# Designing a minibinder against a Nocardia SnoaL-like protein

The target, a SnoaL-like domain-containing protein from Nocardia: MIATDLVRQFYATQVHALDDGDFDGYAATFGPGSIFRIAGGPTLRGRDEIVGHSLLMRSERSLRGAIQRHYMFDYSIRAMPSGTCVRACVLTVESSPGRPAIPTGIISCEDLLTPADDGGIWVESRNAELLG

The starting design, a 67-residue minibinder: MKRRKKEISEEAEKLVRKVLSFLKKAAKSGSLGNYVIPLRVLADLLEEFSDELADEAKDILDDYEKR

This is the structural model for those sequences.
């Protein structure tokens, strides 16, 4: 069982990489054969597709001068034969010039974390659902 | 009506070029489908900044929709 503090630190690293536009760092938090399923949206297979989707979303915001932040919390961690299953909530917030920061999404995530090649962990699969 | 282009930041231009390169590859491999809607949004937005980049995005969409 991976300790809660290690899981929280892992996701903080992932979210900071995504929010800071460190897409190499973001990609490294996923397994090379990972699957990221977005309910009602794409199924992204492997690091290139996951990063490509994030680049597309960030490009639109960057043209508008908007920034986005992800806040991940309420971790429920469970050991499974295939790895460590984590259920969490994600709040997204966007700020644009001349507007206050506003919530833009409430997301439910369910992840399978597995050992990475470097001795750390990575996301082997993610199921995400926009709730509102 | 003014026809001036908005200034595109160096960071935004780099991001747009990276994503368009990725989407060209995705289109060739048959995996563009789930990106069509957000790519169309991006193409329309790019018209305010760069005819070159907007045309590139539209070409990817046009080629996909003809297949």
């Amino acid at each position: 069982m991976i300790a809660t503090d290690l899981v929280r630190q892992f996701y903080a690293t992932q979210v900071h990489a995504l929010d800071d536009g460190d897409f190499d760092g973001y990609a490294a938090t996923f397994g090379p054969g990972s699957i990221f399923r977005i309910a009602g949206g794409p199924t992204l297979r492997g690091r290139d597709e996951i990063v490509g989707h994030s680049l597309l979303m960030r490009s639109e915001r960057s043209l508008r001068g908007a920034i986005q932040r992800h806040y991940m919390f309420d971790y429920s961690i469970r050991a499974m034969p295939s790895g460590t299953c984590v259920r969490a909530c994600v709040l997204t917030v966007e700020s644009s010039p001349g507007r206050p920061a506003i919530p833009t999404g409430i997301i439910s995530c369910e992840d399978l974390l597995t050992p990475a090649d470097d001795g750390g962990i990575w996301v082997e699969s993610r199921n995400a659902e926009l709730l509102g | 009506m003014k026809r001036r282009k908005k200034e595109i930041s160096e960071e935004a231009e780099k991001l747009v070029r990276k994503v368009l390169s990725f989407l060209k590859k995705a289109a060739k491999s048959g995996s563009l489908g789930n990106y069509v809607i957000p790519l169309r949004v991006l193409a329309d937005l790019l018209e305010e900044f760069s005819d070159e980049l907007a045309d590139e995005a539209k070409d990817i969409l046009d080629d996909y929709e003809k297949r």

The site is a target helix running from Asp48 to Leu63, plus a neighbouring strand carrying Pro42 and Leu44. The helix mixes hydrophobic residues, such as Leu55, Leu56 and Leu63, with charged ones, such as Asp48, Glu49, Arg58 and Glu60. The binder meets it with two helices and their connecting loop.

Every structure here is computed, and every binding outcome is inferred from those models rather than measured. Each mutant is made from, and compared with, the best design so far, called the working design.

1. What happens with G33P in the binder's loop and F49E in its second helix? Result: the mutant is predicted to bind more weakly. Position 33 makes no lasting target contact as either residue, while Glu49 takes over from Phe49 against target Leu63. A carboxylate is probably a poor partner for leucine, though the proline could also contribute.

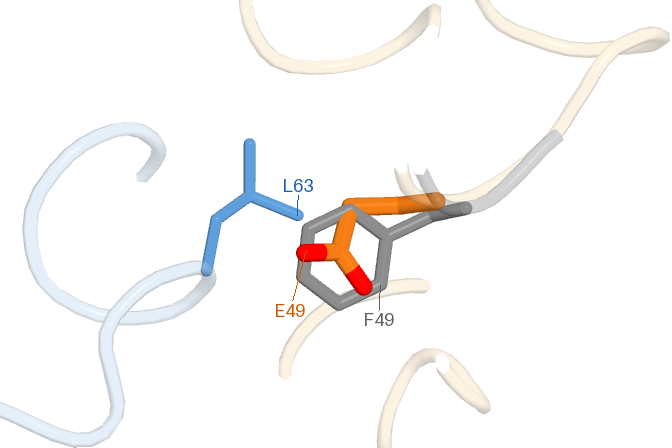
F49E beside target Leu63, with the old side chain gray, the new one orange and target residues blue. Here and below, any dashes link polar atoms that lie close in one sampled model; the description keeps to bonds found in a majority of the models.

2. How does L45F, in the second helix, fare? Result: predicted binding is much weaker. Binder Leu45 rests against target Glu60 and Leu63, but with phenylalanine the binder cannot be placed reliably. That leaves no trustworthy new contacts to explain the loss.

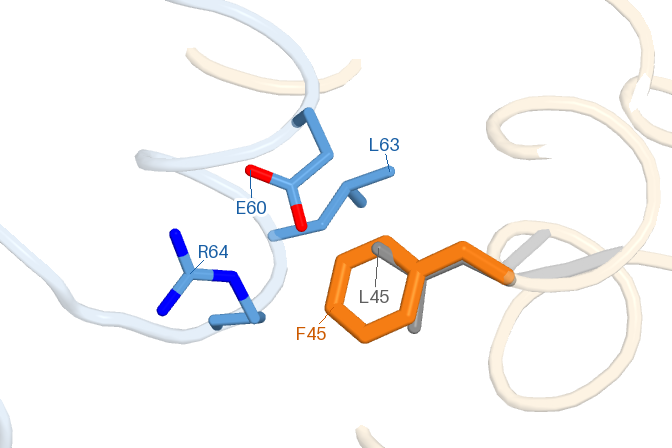
L45F overlaid on the earlier design's pose, near target Glu60, Leu63 and Arg64.

3. What does adding a hydroxyl through F49Y do? Result: predicted binding is about unchanged, and Phe49 stays. Tyrosine keeps the contact with target Leu63 and adds a hydrogen bond to its backbone, while binder Ala12 also reaches that leucine. The additions bring no evident benefit.

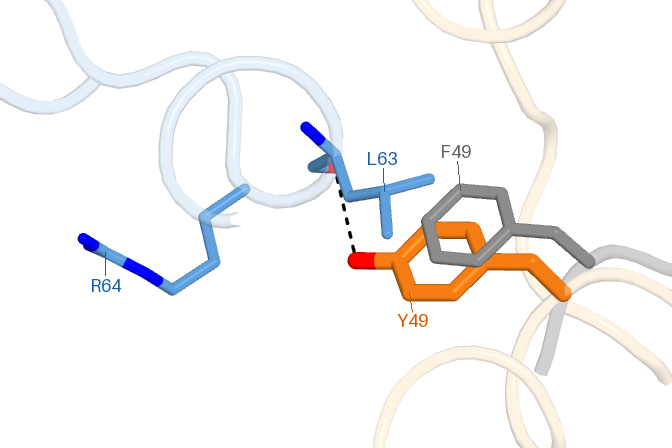
F49Y with target Leu63 and Arg64.

4. What about N34P in the loop? Result: the mutant is predicted to bind more tightly and becomes the working design. Asn34 touches target Gly41 and Pro42, whereas proline keeps only Pro42; elsewhere, binder Ala12 gains target Leu63. Proline restricts the backbone, so it may steady a useful loop shape.

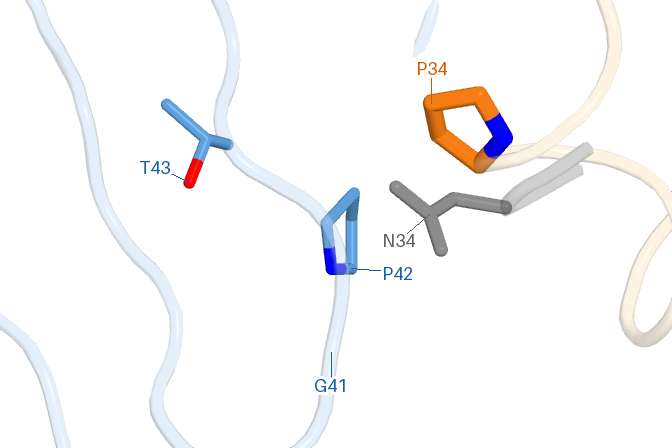
N34P beside target Gly41, Pro42 and Thr43.

5. How does the first helix respond to L15E? Result: weaker binding is predicted. Leu15 lies against target Arg58 and Ser59, with a backbone hydrogen bond to the latter. Glutamate trades these for a hydrogen bond to target Ser62, which apparently does not repay the lost packing.

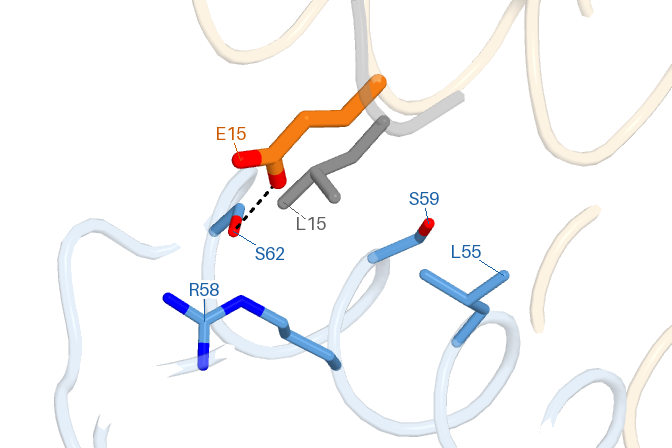
L15E among target Leu55, Arg58, Ser59 and Ser62.

6. What follows from L23Y, farther along that helix? Result: this mutant is predicted to bind more weakly. Tyrosine retains leucine's contact with target Leu56, and also touches target Gly52 and hydrogen-bonds to its backbone. However, binder Tyr35 loses target Leu56 and gains Leu44, suggesting that the new ring displaces a neighbour.

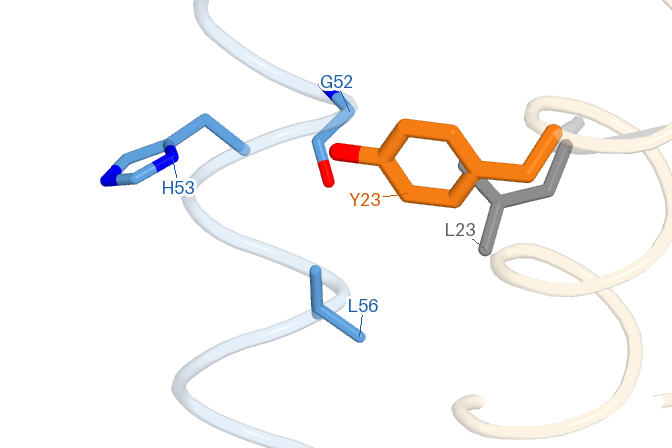
L23Y with target Gly52, His53 and Leu56.

7. What if P34T in the loop is paired with F49L in the second helix? Result: the pair is predicted to bind far more weakly. In the working design, Pro34 meets target Pro42 and Phe49 meets target Leu63; the mutant has no dependable bound arrangement. A looser loop or the missing ring could be responsible, but the effects cannot be separated.

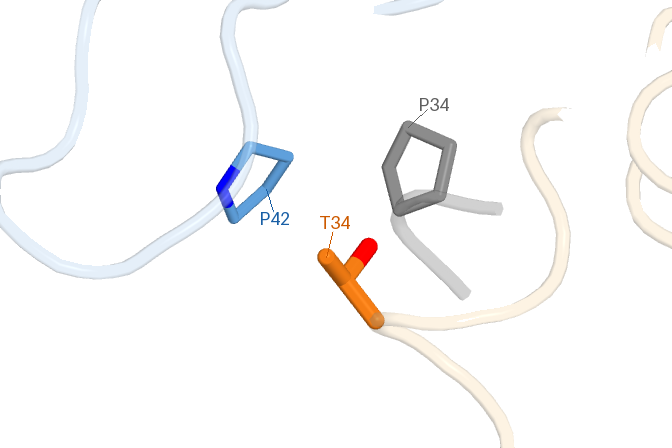
P34T near target Pro42.

8. How does L46E affect the second helix's fit? Result: modelled binding weakens. Binder Leu46 sits against target Leu63, which glutamate only grazes. This end of the site seems to prefer a hydrophobic partner.

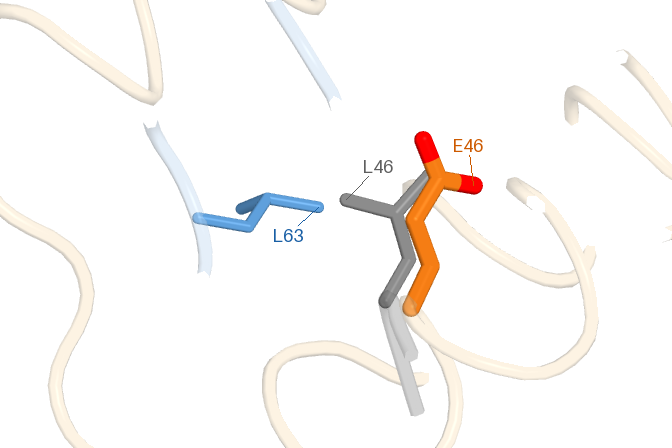
L46E beside target Leu63.

9. What does V19N do in the first helix? Result: predicted binding becomes much weaker. Val19 nestles against target Leu55 and Leu56, while the asparagine mutant's placement is uncertain. A polar amide probably suits this greasy patch poorly, since it would give up water without finding hydrogen-bond partners.

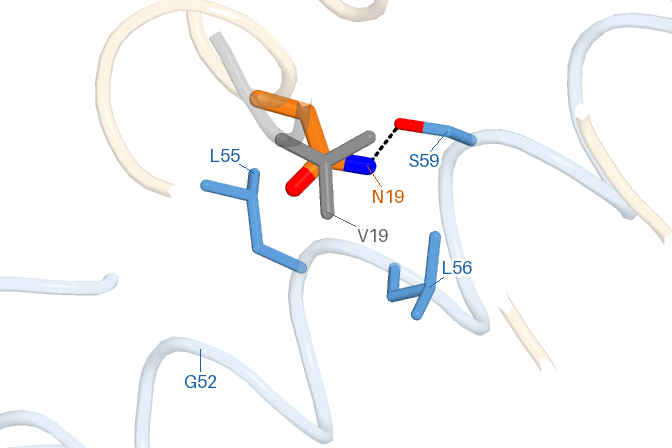
V19N with target Gly52, Leu55, Leu56 and Ser59.

10. What comes of combining S31R in the loop with P38Y in the second helix? Result: the mutant is predicted to bind more tightly, and both substitutions are carried forward. Ser31 has no consistent contact, but arginine forms a salt bridge with target Glu49, despite lying near target Arg45. Pro38 touches only target Leu56, whereas tyrosine also covers Pro42, His53 and Met57. Binder Tyr35 picks up target Leu44 too. Either substitution, or both, could supply the gain.

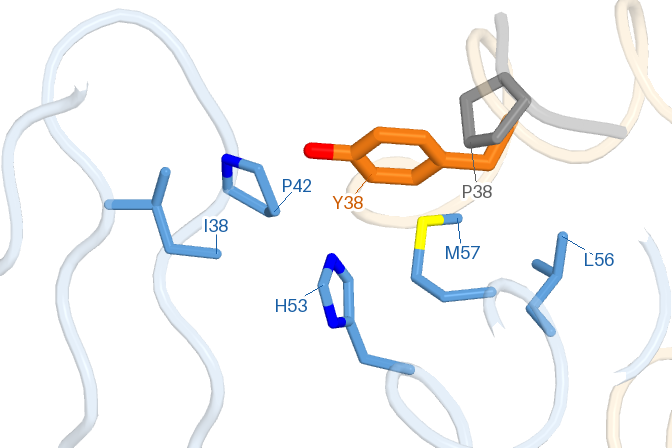
P38Y among target Ile38, Pro42, His53, Leu56 and Met57.

11. How does L23F, a ring without the hydroxyl, compare? Result: much weaker binding is predicted. Phenylalanine touches target Leu56 as leucine does, but binder Tyr35 loses target His53 and Leu56. Both aromatics tried at position 23 disturb this neighbour, which points to crowding.

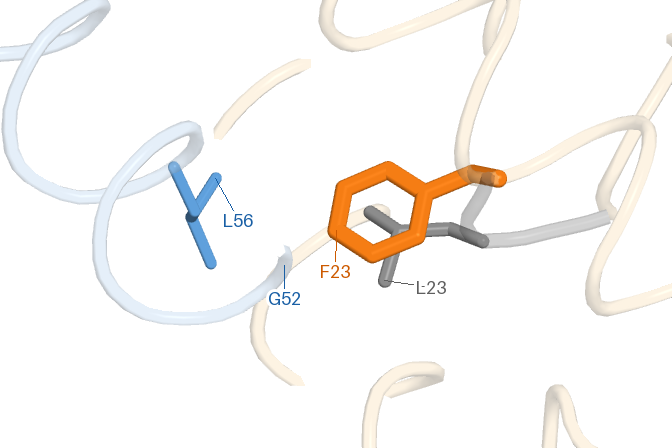
L23F beside target Gly52 and Leu56.

12. What happens with Y35L, at the start of the second helix? Result: tighter binding is predicted, and Leu35 joins the working design. Tyrosine contacts target Leu44, His53 and Leu56 and hydrogen-bonds to the Glu49 backbone; leucine settles on target Gly52, His53 and Leu56. Binder Phe22 gains target Val51 and Leu55. Binder Arg31 moves its salt bridge from target Glu49 to Asp48, escaping the like charge of Arg45. The smaller side chain may let its neighbours seat better.

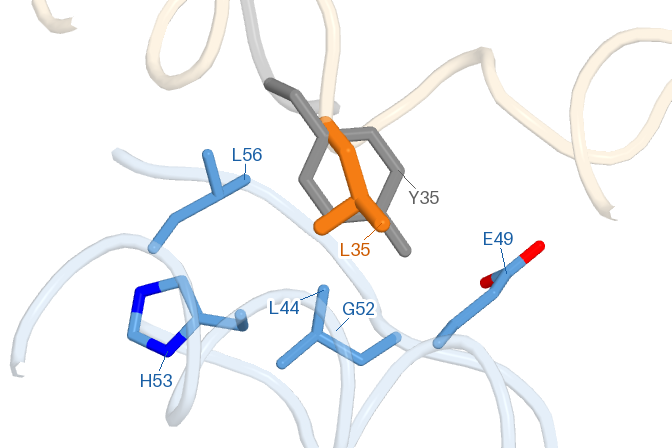
Y35L with target Leu44, Glu49, Gly52, His53 and Leu56.

13. What does L45F do in this newer background? Result: predicted binding stays about level, so Leu45 remains. Phenylalanine keeps target Glu60 and Leu63 and adds Arg64, while binder Lys18 loses target Leu55. The contrast with mutant 2 suggests that tolerance for this ring depends on the rest of the interface.

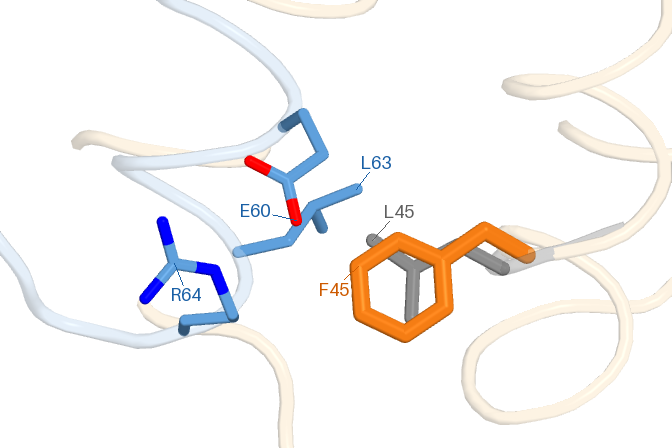
L45F beside target Glu60, Leu63 and Arg64.

14. What is the effect of L35E? Result: the mutant is predicted to bind more weakly. Glutamate keeps target Gly52 and His53 but gives up Leu56 and lies against target Glu49, where repulsion is likely. Binder Pro34 gains target Pro42, yet binder Lys18, Val19 and Phe22 lose target Leu55, Leu56 and Gly52, respectively.

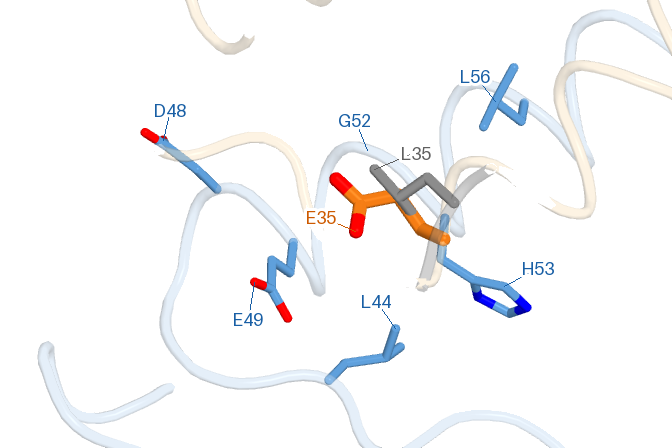
L35E near target Asp48, Glu49, Gly52, His53 and Leu56.

15. How does Y38V play out in the second helix? Result: binding is predicted to be far weaker. Valine holds on to target Leu56 but does not reach Pro42, His53 or Met57. This single substitution suggests that the tyrosine's broad coverage matters.

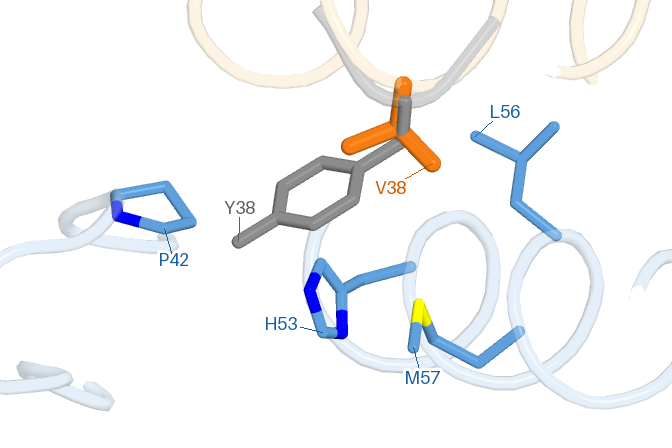
Y38V with target Pro42, His53, Leu56 and Met57.

16. And if Y38V comes with L15I in the first helix? Result: this mutant is also predicted to bind much more weakly. Isoleucine keeps target Arg58 but lacks leucine's backbone hydrogen bond to Ser59. Val38 again reaches only target Leu56, and binder Pro34 loses target Leu44. Y38V alone produces a large drop, so the effect of L15I is unclear.

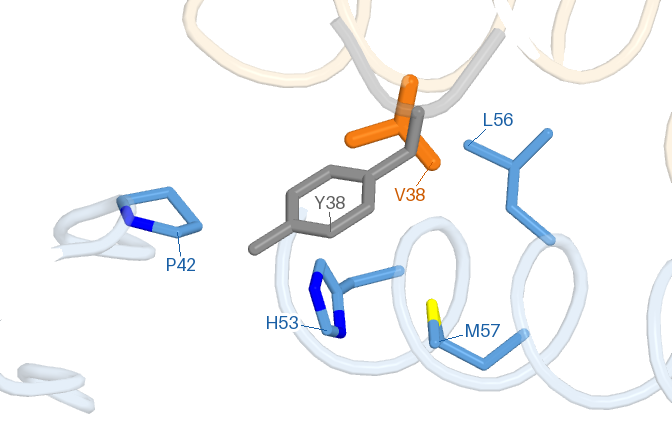
Y38V in the double mutant, with target Pro42, His53, Leu56 and Met57.

17. What does V41R change in the second helix? Result: the mutant is predicted to bind more tightly and becomes the working design. Val41 makes no regular target contact, whereas arginine lies along target Glu60 and forms a salt bridge with it. That pairing plausibly outweighs binder Lys18 losing target Leu55.

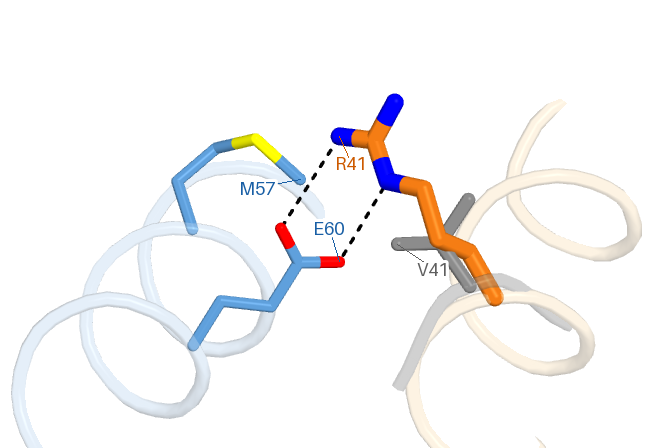
V41R beside target Met57 and Glu60.

The best design overall carries S31R, N34P, Y35L, P38Y and V41R. Its interface is modelled with confidence, and it is predicted to bind far more tightly than the starting design.

Its sequence: MKRRKKEISEEAEKLVRKVLSFLKKAAKSGRLGPLVIYLRRLADLLEEFSDELADEAKDILDDYEKR

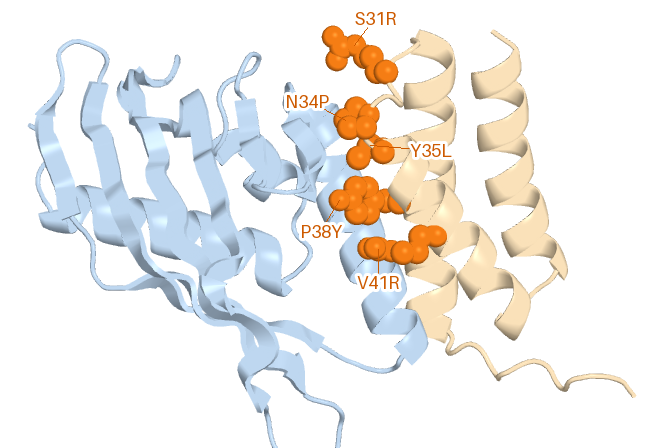
The final complex, with the target pale blue, the binder pale orange and side chains that differ from the start as orange spheres.

What does this target want from a binder? The predictions favor hydrophobic cover along its helix. Binder Val19, Leu23, Leu35, Leu39 and Leu42 gather around target Leu56, flanked by binder Phe22 over target Val51, Gly52 and Leu55 and binder Leu15 against target Arg58 and Ser59. Binder Leu45, Leu46 and Phe49 help enclose target Leu63, with tyrosine serving about equally at position 49.

They also favor a broad aromatic at binder position 38, spanning the target's helix and strand, along with proline at 34 and leucine at 35. Positive charge suits the acidic edges: binder Arg41 pairs with target Glu60 and binder Arg31 with target Asp48, although S31R is never tested alone.

The models argue against glutamate at binder positions 15, 35, 46 and probably 49, asparagine at 19, aromatic rings at 23, and shrinking 38 to valine. A new hydrogen bond appears to be a poor trade here when it costs existing packing.